Side-chain changes in an antibody Fv designed against a DUF3515 family protein

The target is a DUF3515 family protein from Micrococcales.

Target sequence: MSLAACGGSPSRVKVTTAKYAGLPACARAAAHWPSTVSNQTSRKTSVKSPTVKAWGDPPIIARCGVTAPGPNPNCITVNGVDWVVNPLSDGNEMVTFGRSPAIEVLAPKKYSAELLPAFTAAAKAIPQGPHHCT

Starting Fv, numbered sequentially along its heavy (H:) and light (L:) chains: VH: QVQLQQSGAELSKPGASVKMSCKASGYSSIVQEIHWIKQRPGQGLEWIGYIFMLLDYTEYNQNFKDKATLTADKSSSTAYMELSSLTSEDSAVYYCARKDNAVFYWGQGTTLTVSS VL: DIQLTQSPSSLAVSAGDNVTMSCKSSQSLLYKSENRNVLAWYQQKPGQSPKLLIYWGSTRYSGVPDRFTGSGSGTDFTLTISRVQVEDLAIYYCHQAKGRSTFGGGTKLEIK

The predicted pose of the binder on its target:
Amino acid sequence: MSLAACGGSPSRVKVTTAKYAGLPACARAAAHWPSTVSNQTSRKTSVKSPTVKAWGDPPIIARCGVTAPGPNPNCITVNGVDWVVNPLSDGNEMVTFGRSPAIEVLAPKKYSAELLPAFTAAAKAIPQGPHHCT
Amino acid sequence: QVQLQQSGAELSKPGASVKMSCKASGYSSIVQEIHWIKQRPGQGLEWIGYIFMLLDYTEYNQNFKDKATLTADKSSSTAYMELSSLTSEDSAVYYCARKDNAVFYWGQGTTLTVSS
Amino acid sequence: DIQLTQSPSSLAVSAGDNVTMSCKSSQSLLYKSENRNVLAWYQQKPGQSPKLLIYWGSTRYSGVPDRFTGSGSGTDFTLTISRVQVEDLAIYYCHQAKGRSTFGGGTKLEIK
């Protein structure tokens, strides 16, 4: 009995690791990745690094190790974690503010419930610096 | 500057619900953190909660969790507040405000009167 | 939640007087790294919505007369109005946004 060839709808999410993914803070953050985000379960990605994780279809993608953003008026606080939020043509980019390295979350526009709150534990594994959303 | 325009005065009966609006217009129509504040006649300011319109993320004052529901329509840059199970204690002016640099910029207010 | 306590609840003064009102916070409002207090003062004239006077504890908003002065840091803040004018008849509120927003109870200023 031969197995069916790979193909069809379910594919690995194409991602790359972030510039600072190798920092110990990202290992701590990745240990706290949520099992679900916006009621979506995890799925496979194109990389084996624990610092990247994806959920759902279309995918929500988290990466630890991006450069922390500068001050931005689109800054909100969720459960004591500050995020800079930028709309994109096909989704939203959310990056932790005031913690270095930062966690990046990319999410399709349809996801909002249980989105940023799900990353609170991962983000708090990276120490708060001196700067806050205002 | 983003300006806020609130819906007109409301007259309601006890037990009903009311939905009022806060339209953001002007320079930017993108990401807005819209706060809602209650002021009863001759009383102070009481924070109800906010909605971050882009993500539909809300936070509520505990005292309003079972009274107020905050929603948004991003395509029209409009935030909404629904008040349920109205009583005379809900008679007040309700303000929306946008938050920028830790301060509020206020709309003109919507007066709600709940009468038997 | 961070509580704000304003005092006095009301003042009655003559035009030309100087007045001082207090706002006390249950927790520090200072972000030390930026040396900024997350406290604002609003003026609410009769029949109007609140308007911003002072932000970050002591910075006057554009167009606010220099007779309005915000001062203090951490937990203790003061609004001072020098040479009070009849048009300053209002209720003054302090507001913190370091945590979930809260307001002081207000200080009503009346002109005799």

All structures and shifts in binding described here are computational predictions, not experimental observations.

Design 1 changes H:leucine 54 to histidine, H:aspartate 56 to threonine, H:asparagine 101 to glutamine and H:alanine 102 to tyrosine. Set against the starting Fv, the initial template, it is predicted to be a far weaker binder. In the template, H:Leu54 rests on target Val85, Pro87 and Asn92 (target residues carry no prefix), and H:Ala102 forms a backbone hydrogen bond with Thr134. The variant cannot be placed reliably, so a polar ring on the first patch and crowding at Thr134 are only possible causes.

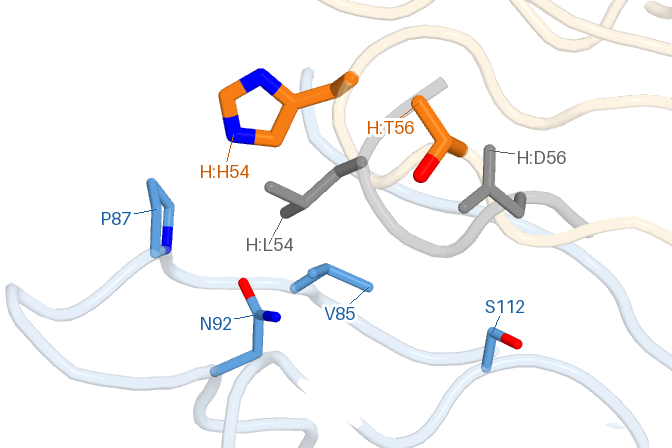
H:leucine 54 to histidine and H:aspartate 56 to threonine, with old side chains gray, new ones orange, and target Val85, Pro87, Asn92 and Ser112 blue. Throughout, dashed lines are the polar contacts of just the one model drawn; a bond that most other predictions lack is treated as absent in the text.

Design 2 changes H:glutamate 33 to glutamine, H:aspartate 56 to leucine and L:arginine 36 to lysine. Versus the template, it is predicted to bind about equally well. H:Gln33 hydrogen-bonds to the Cys75 backbone and lies against Ile76, both of which the glutamate only grazes, while H:Leu56 and L:Lys36 make no lasting contact. Gains may be offset by losses elsewhere, as H:Val31 leaves Pro87 and H:Leu54 leaves Asn92. The template is retained.

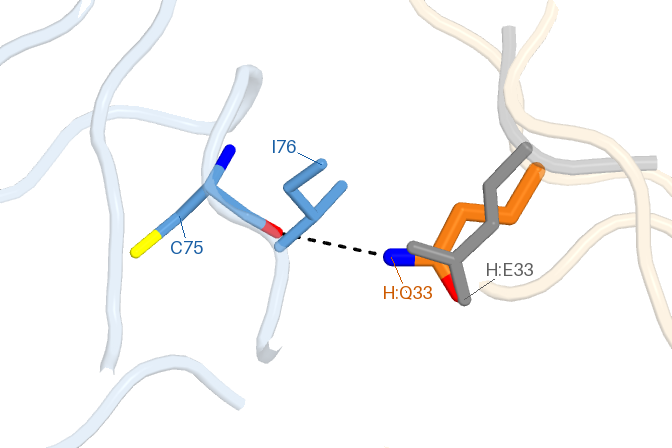
H:glutamate 33 to glutamine, with target Cys75 and Ile76.

Design 3 changes H:leucine 54 to phenylalanine, H:aspartate 56 to glycine, H:lysine 99 to tyrosine and L:serine 33 to tyrosine. The likely result is a large loss of predicted affinity. The small L:Ser33 sits against Pro130 and hydrogen-bonds to its backbone. Aromatic rings may be too bulky there and at H:54, but no dependable complex emerges to show this.

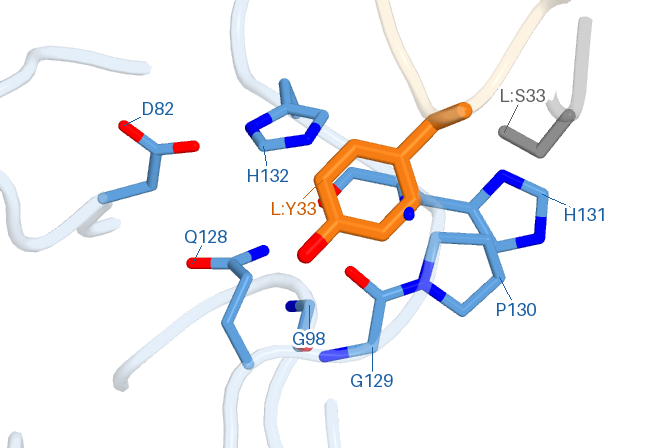
L:serine 33 to tyrosine, overlaid on the template's pose, with target residues including Pro130, His131 and His132.

Design 4 changes H:glutamate 33 to glutamine, H:aspartate 100 to tyrosine and L:serine 33 to glycine. With these changes, the complex is expected to form more readily. H:Tyr100 reaches Pro73, whereas the aspartate has no steady partner, and H:Gln33 settles against Ile76. L:Gly33 gives up the serine's hydrogen bond, but L:Glu34 now presses on His131 and L:Trp56 on Thr134. Aromatic rings pair well with proline, so the tyrosine plausibly contributes, although its effect is not isolated. This design becomes the template.

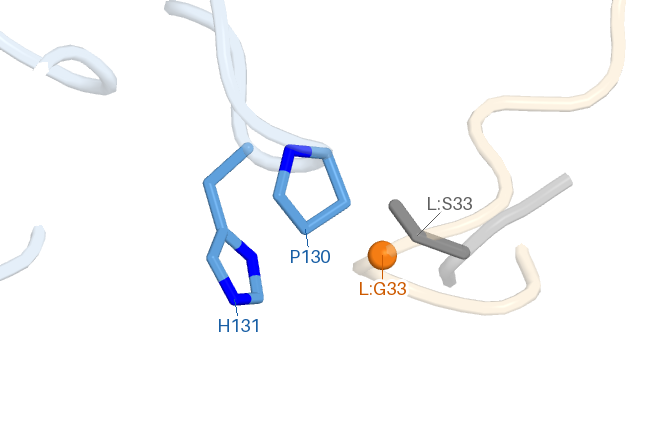
L:serine 33 to glycine, with target Pro130 and His131.

Design 5 changes H:phenylalanine 52 to tryptophan, H:leucine 54 to glutamate and H:asparagine 101 to threonine. Set against the new template, it is a far weaker binder in the prediction, with no reliable bound arrangement. H:Phe52 ordinarily covers Ile76 and Val85, beside H:Leu54. A larger ring and a charge may both fit this nonpolar surface poorly.

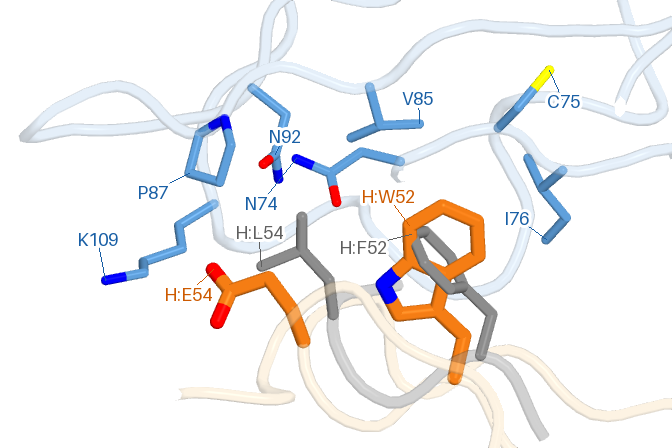
H:phenylalanine 52 to tryptophan and H:leucine 54 to glutamate, with target residues including Ile76, Val85 and Pro87.

Design 6 changes H:leucine 55 to isoleucine, H:aspartate 56 to glutamate and H:tyrosine 57 to serine. It is computed to bind far worse than the template, where H:Leu55 nestles among Val85, Asn92, Met94 and Leu116, and H:Tyr57 covers Val78. Altered branching and removal of the ring could loosen this packing, though the variant's position is uncertain.

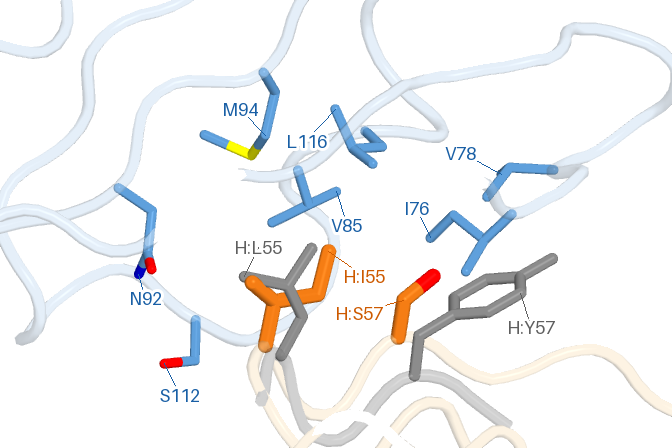
H:leucine 55 to isoleucine and H:tyrosine 57 to serine, with target residues including Val78, Met94 and Leu116.

Design 7 changes H:valine 31 to asparagine, H:leucine 55 to isoleucine and H:tyrosine 57 to lysine. The prediction points to a large drop in affinity and yields no trustworthy complex. Polar groups replace side chains that lie on Asn74 and Pro87 (H:Val31) and on Val78 (H:Tyr57), probably sacrificing nonpolar contact. As in design 6, the isoleucine's effect cannot be separated from the loss of the tyrosine.

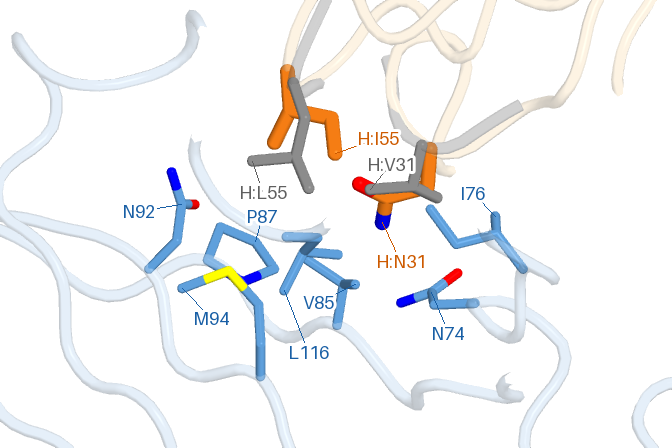
H:leucine 55 to isoleucine and H:valine 31 to asparagine, overlaid on the template's pose, with target residues including Asn74, Pro87 and Met94.

Design 8 changes H:phenylalanine 52 to threonine, H:tyrosine 57 to phenylalanine, L:tyrosine 31 to serine and L:glycine 33 to glutamate. Its complex is expected to form far less readily, and its geometry is unresolved. One likely cost is the removal of rings from two separate patches, H:Phe52 from Ile76 and Val85, and L:Tyr31 from His132 and Thr134.

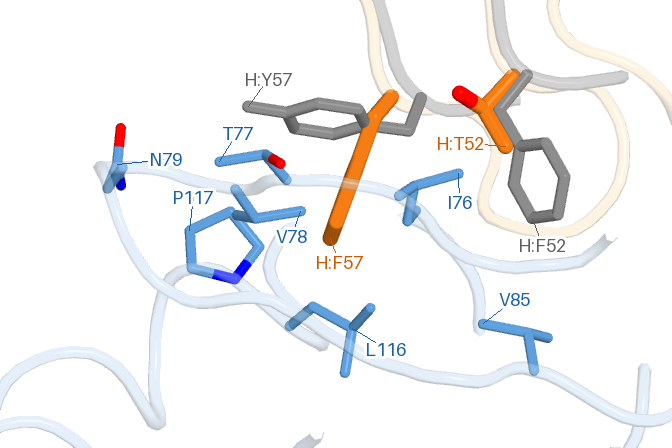
H:tyrosine 57 to phenylalanine and H:phenylalanine 52 to threonine, overlaid on the template's pose, with target residues including Ile76, Val78 and Val85.

Design 9 changes H:alanine 102 to glycine and L:serine 101 to alanine. Compared with the template, it is predicted to be a stronger binder. The contacts do not explain this: H:Gly102 merely brushes Thr134, against which the alanine packs, L:Trp56 also loses its hold on Thr134, and L:101 has no steady target contact in either form. Both changes enter the template.

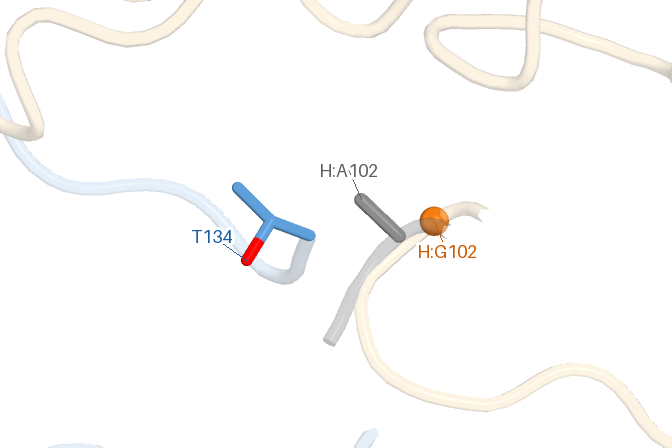
H:alanine 102 to glycine, with target Thr134.

Design 10 changes H:asparagine 101 to leucine and L:glycine 33 to phenylalanine. Versus the template, it is modelled as binding worse. H:101 stays at the margin of the interface. L:Phe33 leans on Pro130, but the glycine's backbone hydrogen bond to that residue disappears, as does the bond from L:Glu34 to the His132 backbone. Added bulk may shift the loop enough to break both.

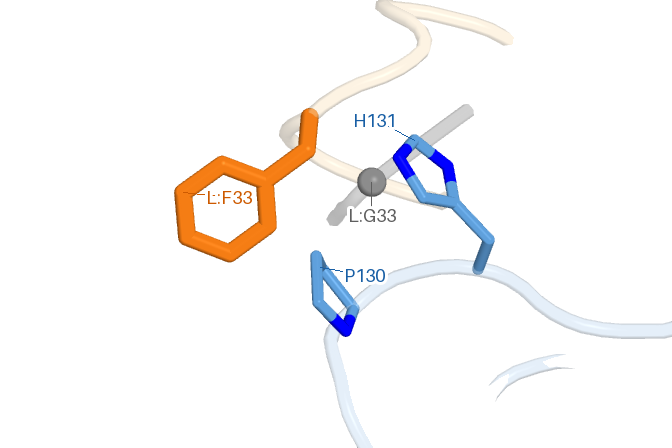
L:glycine 33 to phenylalanine, with target Pro130 and His131.

Design 11 changes H:isoleucine 30 to methionine, H:valine 31 to lysine and H:leucine 54 to phenylalanine. A large loss of affinity is the computed outcome. H:Met30 loses a faint contact with Asn74, H:Lys31 packs against that residue, and H:Phe54 keeps Val85 and Pro87 while trading Asn92 for Asn86. These modest shifts do not readily account for so large a loss.

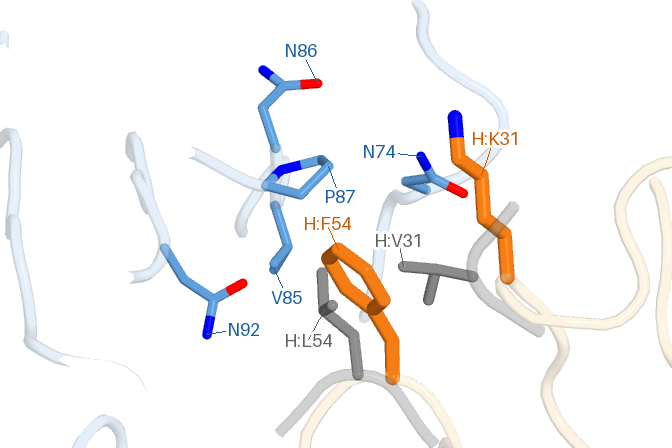
H:leucine 54 to phenylalanine and H:valine 31 to lysine, with target Asn74, Val85, Asn86, Pro87 and Asn92.

Design 12 changes H:tyrosine 27 to glutamate and H:phenylalanine 52 to aspartate. The complex is then predicted to form far less readily, and no credible placement is found. Because H:Tyr27 has no stable contact with the target, the likelier cause is a carboxylate replacing the ring on Ile76 and Val85, although an effect of H:Glu27 on loop shape is not excluded.

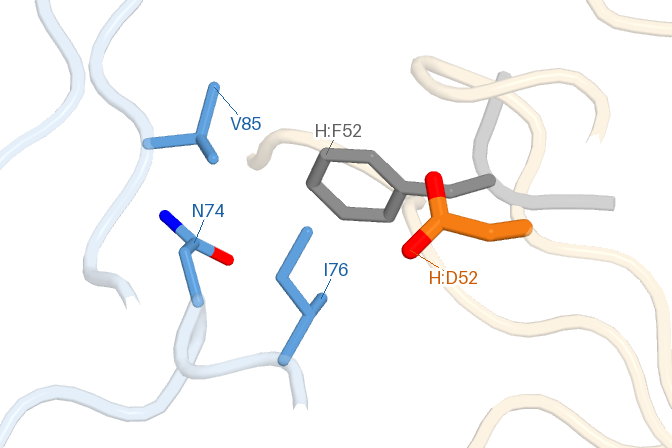
H:phenylalanine 52 to aspartate, with target Asn74, Ile76 and Val85.

Design 13 changes H:leucine 54 to lysine and H:asparagine 101 to tyrosine. Set against the template, it is computed to be a much weaker binder. H:Lys54 retains Asn92 but loses Val85 and Pro87, which presumably offer little to a charged side chain. New contacts from H:Tyr101 to Asn72 and Pro73, and from L:Arg36 to Thr134, do not rescue the design.

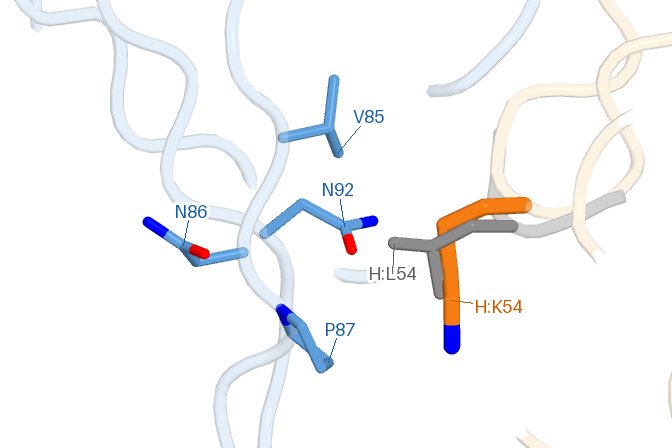
H:leucine 54 to lysine, with target Val85, Asn86, Pro87 and Asn92.

Design 14 changes H:valine 31 to leucine, H:aspartate 56 to leucine, L:arginine 36 to lysine and L:valine 38 to isoleucine. It is predicted to bind better than the template. H:Leu31 lies against Asn74 and Pro87, where the template's valine only skims Asn74, and H:Tyr50 gains a hydrogen bond to the Thr77 backbone. L:Ile38 keeps the contact with Thr134, while H:Leu56 and L:Lys36 have no steady partners. The longer reach at H:31 is a plausible but unproven source of the gain. All four changes are carried forward.

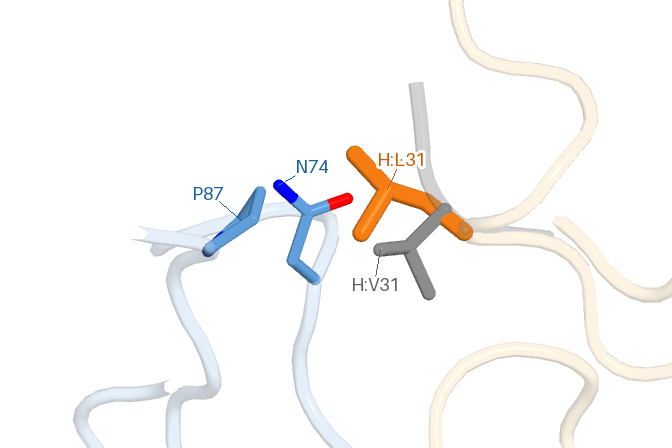
H:valine 31 to leucine, with target Asn74 and Pro87.

Design 15 changes H:phenylalanine 52 to alanine, H:leucine 55 to phenylalanine and H:asparagine 101 to lysine. The prediction suggests a steep fall in affinity, without a well-defined complex. Alanine would leave Ile76 and Val85 uncovered, and a ring may not fit where H:Leu55 meets Met94 and Leu116 and bonds, backbone to backbone, with Ala113.

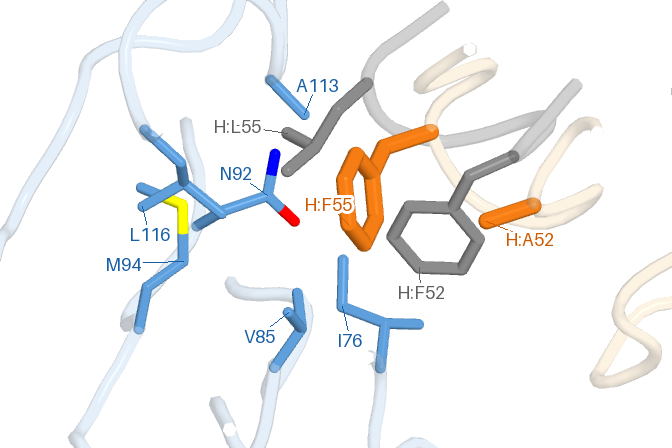
H:leucine 55 to phenylalanine and H:phenylalanine 52 to alanine, with target residues including Ile76, Val85, Met94 and Leu116.

Design 16 changes H:leucine 31 to methionine, H:glutamate 59 to proline and L:tyrosine 31 to histidine. With these changes, the complex is expected to form less readily. H:Met31 keeps Asn74 and Pro87, and L:His31 keeps His132 and Thr134 while adding a hydrogen bond to the Cys133 backbone. H:Pro59 loses only glancing contacts with Thr77, Val78 and Asn79. The contacts thus explain little, though proline may strain the binder's backbone.

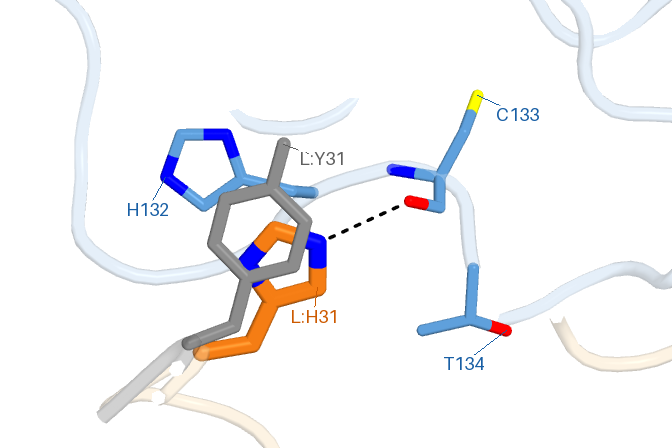
L:tyrosine 31 to histidine, with target His132, Cys133 and Thr134.

The best overall is design 14, which also carries the changes of designs 4 and 9. Its interface is modelled with confidence, and it is predicted to bind far better than the starting Fv.

Final sequence: VH: QVQLQQSGAELSKPGASVKMSCKASGYSSILQQIHWIKQRPGQGLEWIGYIFMLLLYTEYNQNFKDKATLTADKSSSTAYMELSSLTSEDSAVYYCARKYNGVFYWGQGTTLTVSS VL: DIQLTQSPSSLAVSAGDNVTMSCKSSQSLLYKGENKNILAWYQQKPGQSPKLLIYWGSTRYSGVPDRFTGSGSGTDFTLTISRVQVEDLAIYYCHQAKGRATFGGGTKLEIK

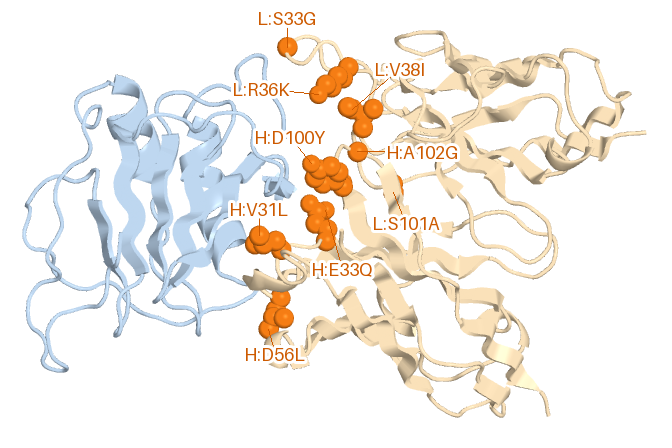
The final complex, with the target pale blue, the binder pale orange and side chains that differ from the start as orange spheres.

The predictions favor a hydrophobic core on the second heavy-chain binding loop: H:Phe52 on Ile76 and Val85, H:Leu54 beside Asn92, H:Leu55 on Met94 and Leu116, and H:Tyr57 on Val78 and Pro117. Every design that alters one of these fares far worse, though always with other changes present. Around this core they favor an aliphatic H:Leu31 reaching Asn74 and Pro87, an aromatic H:Tyr100 on Pro73, and neutral hydrogen-bonding side chains, H:Gln33 and H:Tyr50, for the backbone of Cys75 and Thr77.

Along the target's C-terminal stretch, they favor glycines at L:33 and H:102, whose backbones bond to Pro130 and Thr134 in the final model. L:Glu34 adds hydrogen bonds to His131 and His132, while L:Tyr31 and L:Ile38 cover Thr134. The predictions argue against adding charge to the core or reshaping its side chains, and against bulk at L:33. They also caution against replacing H:Asn101, which makes little contact yet is changed only in designs that lose ground.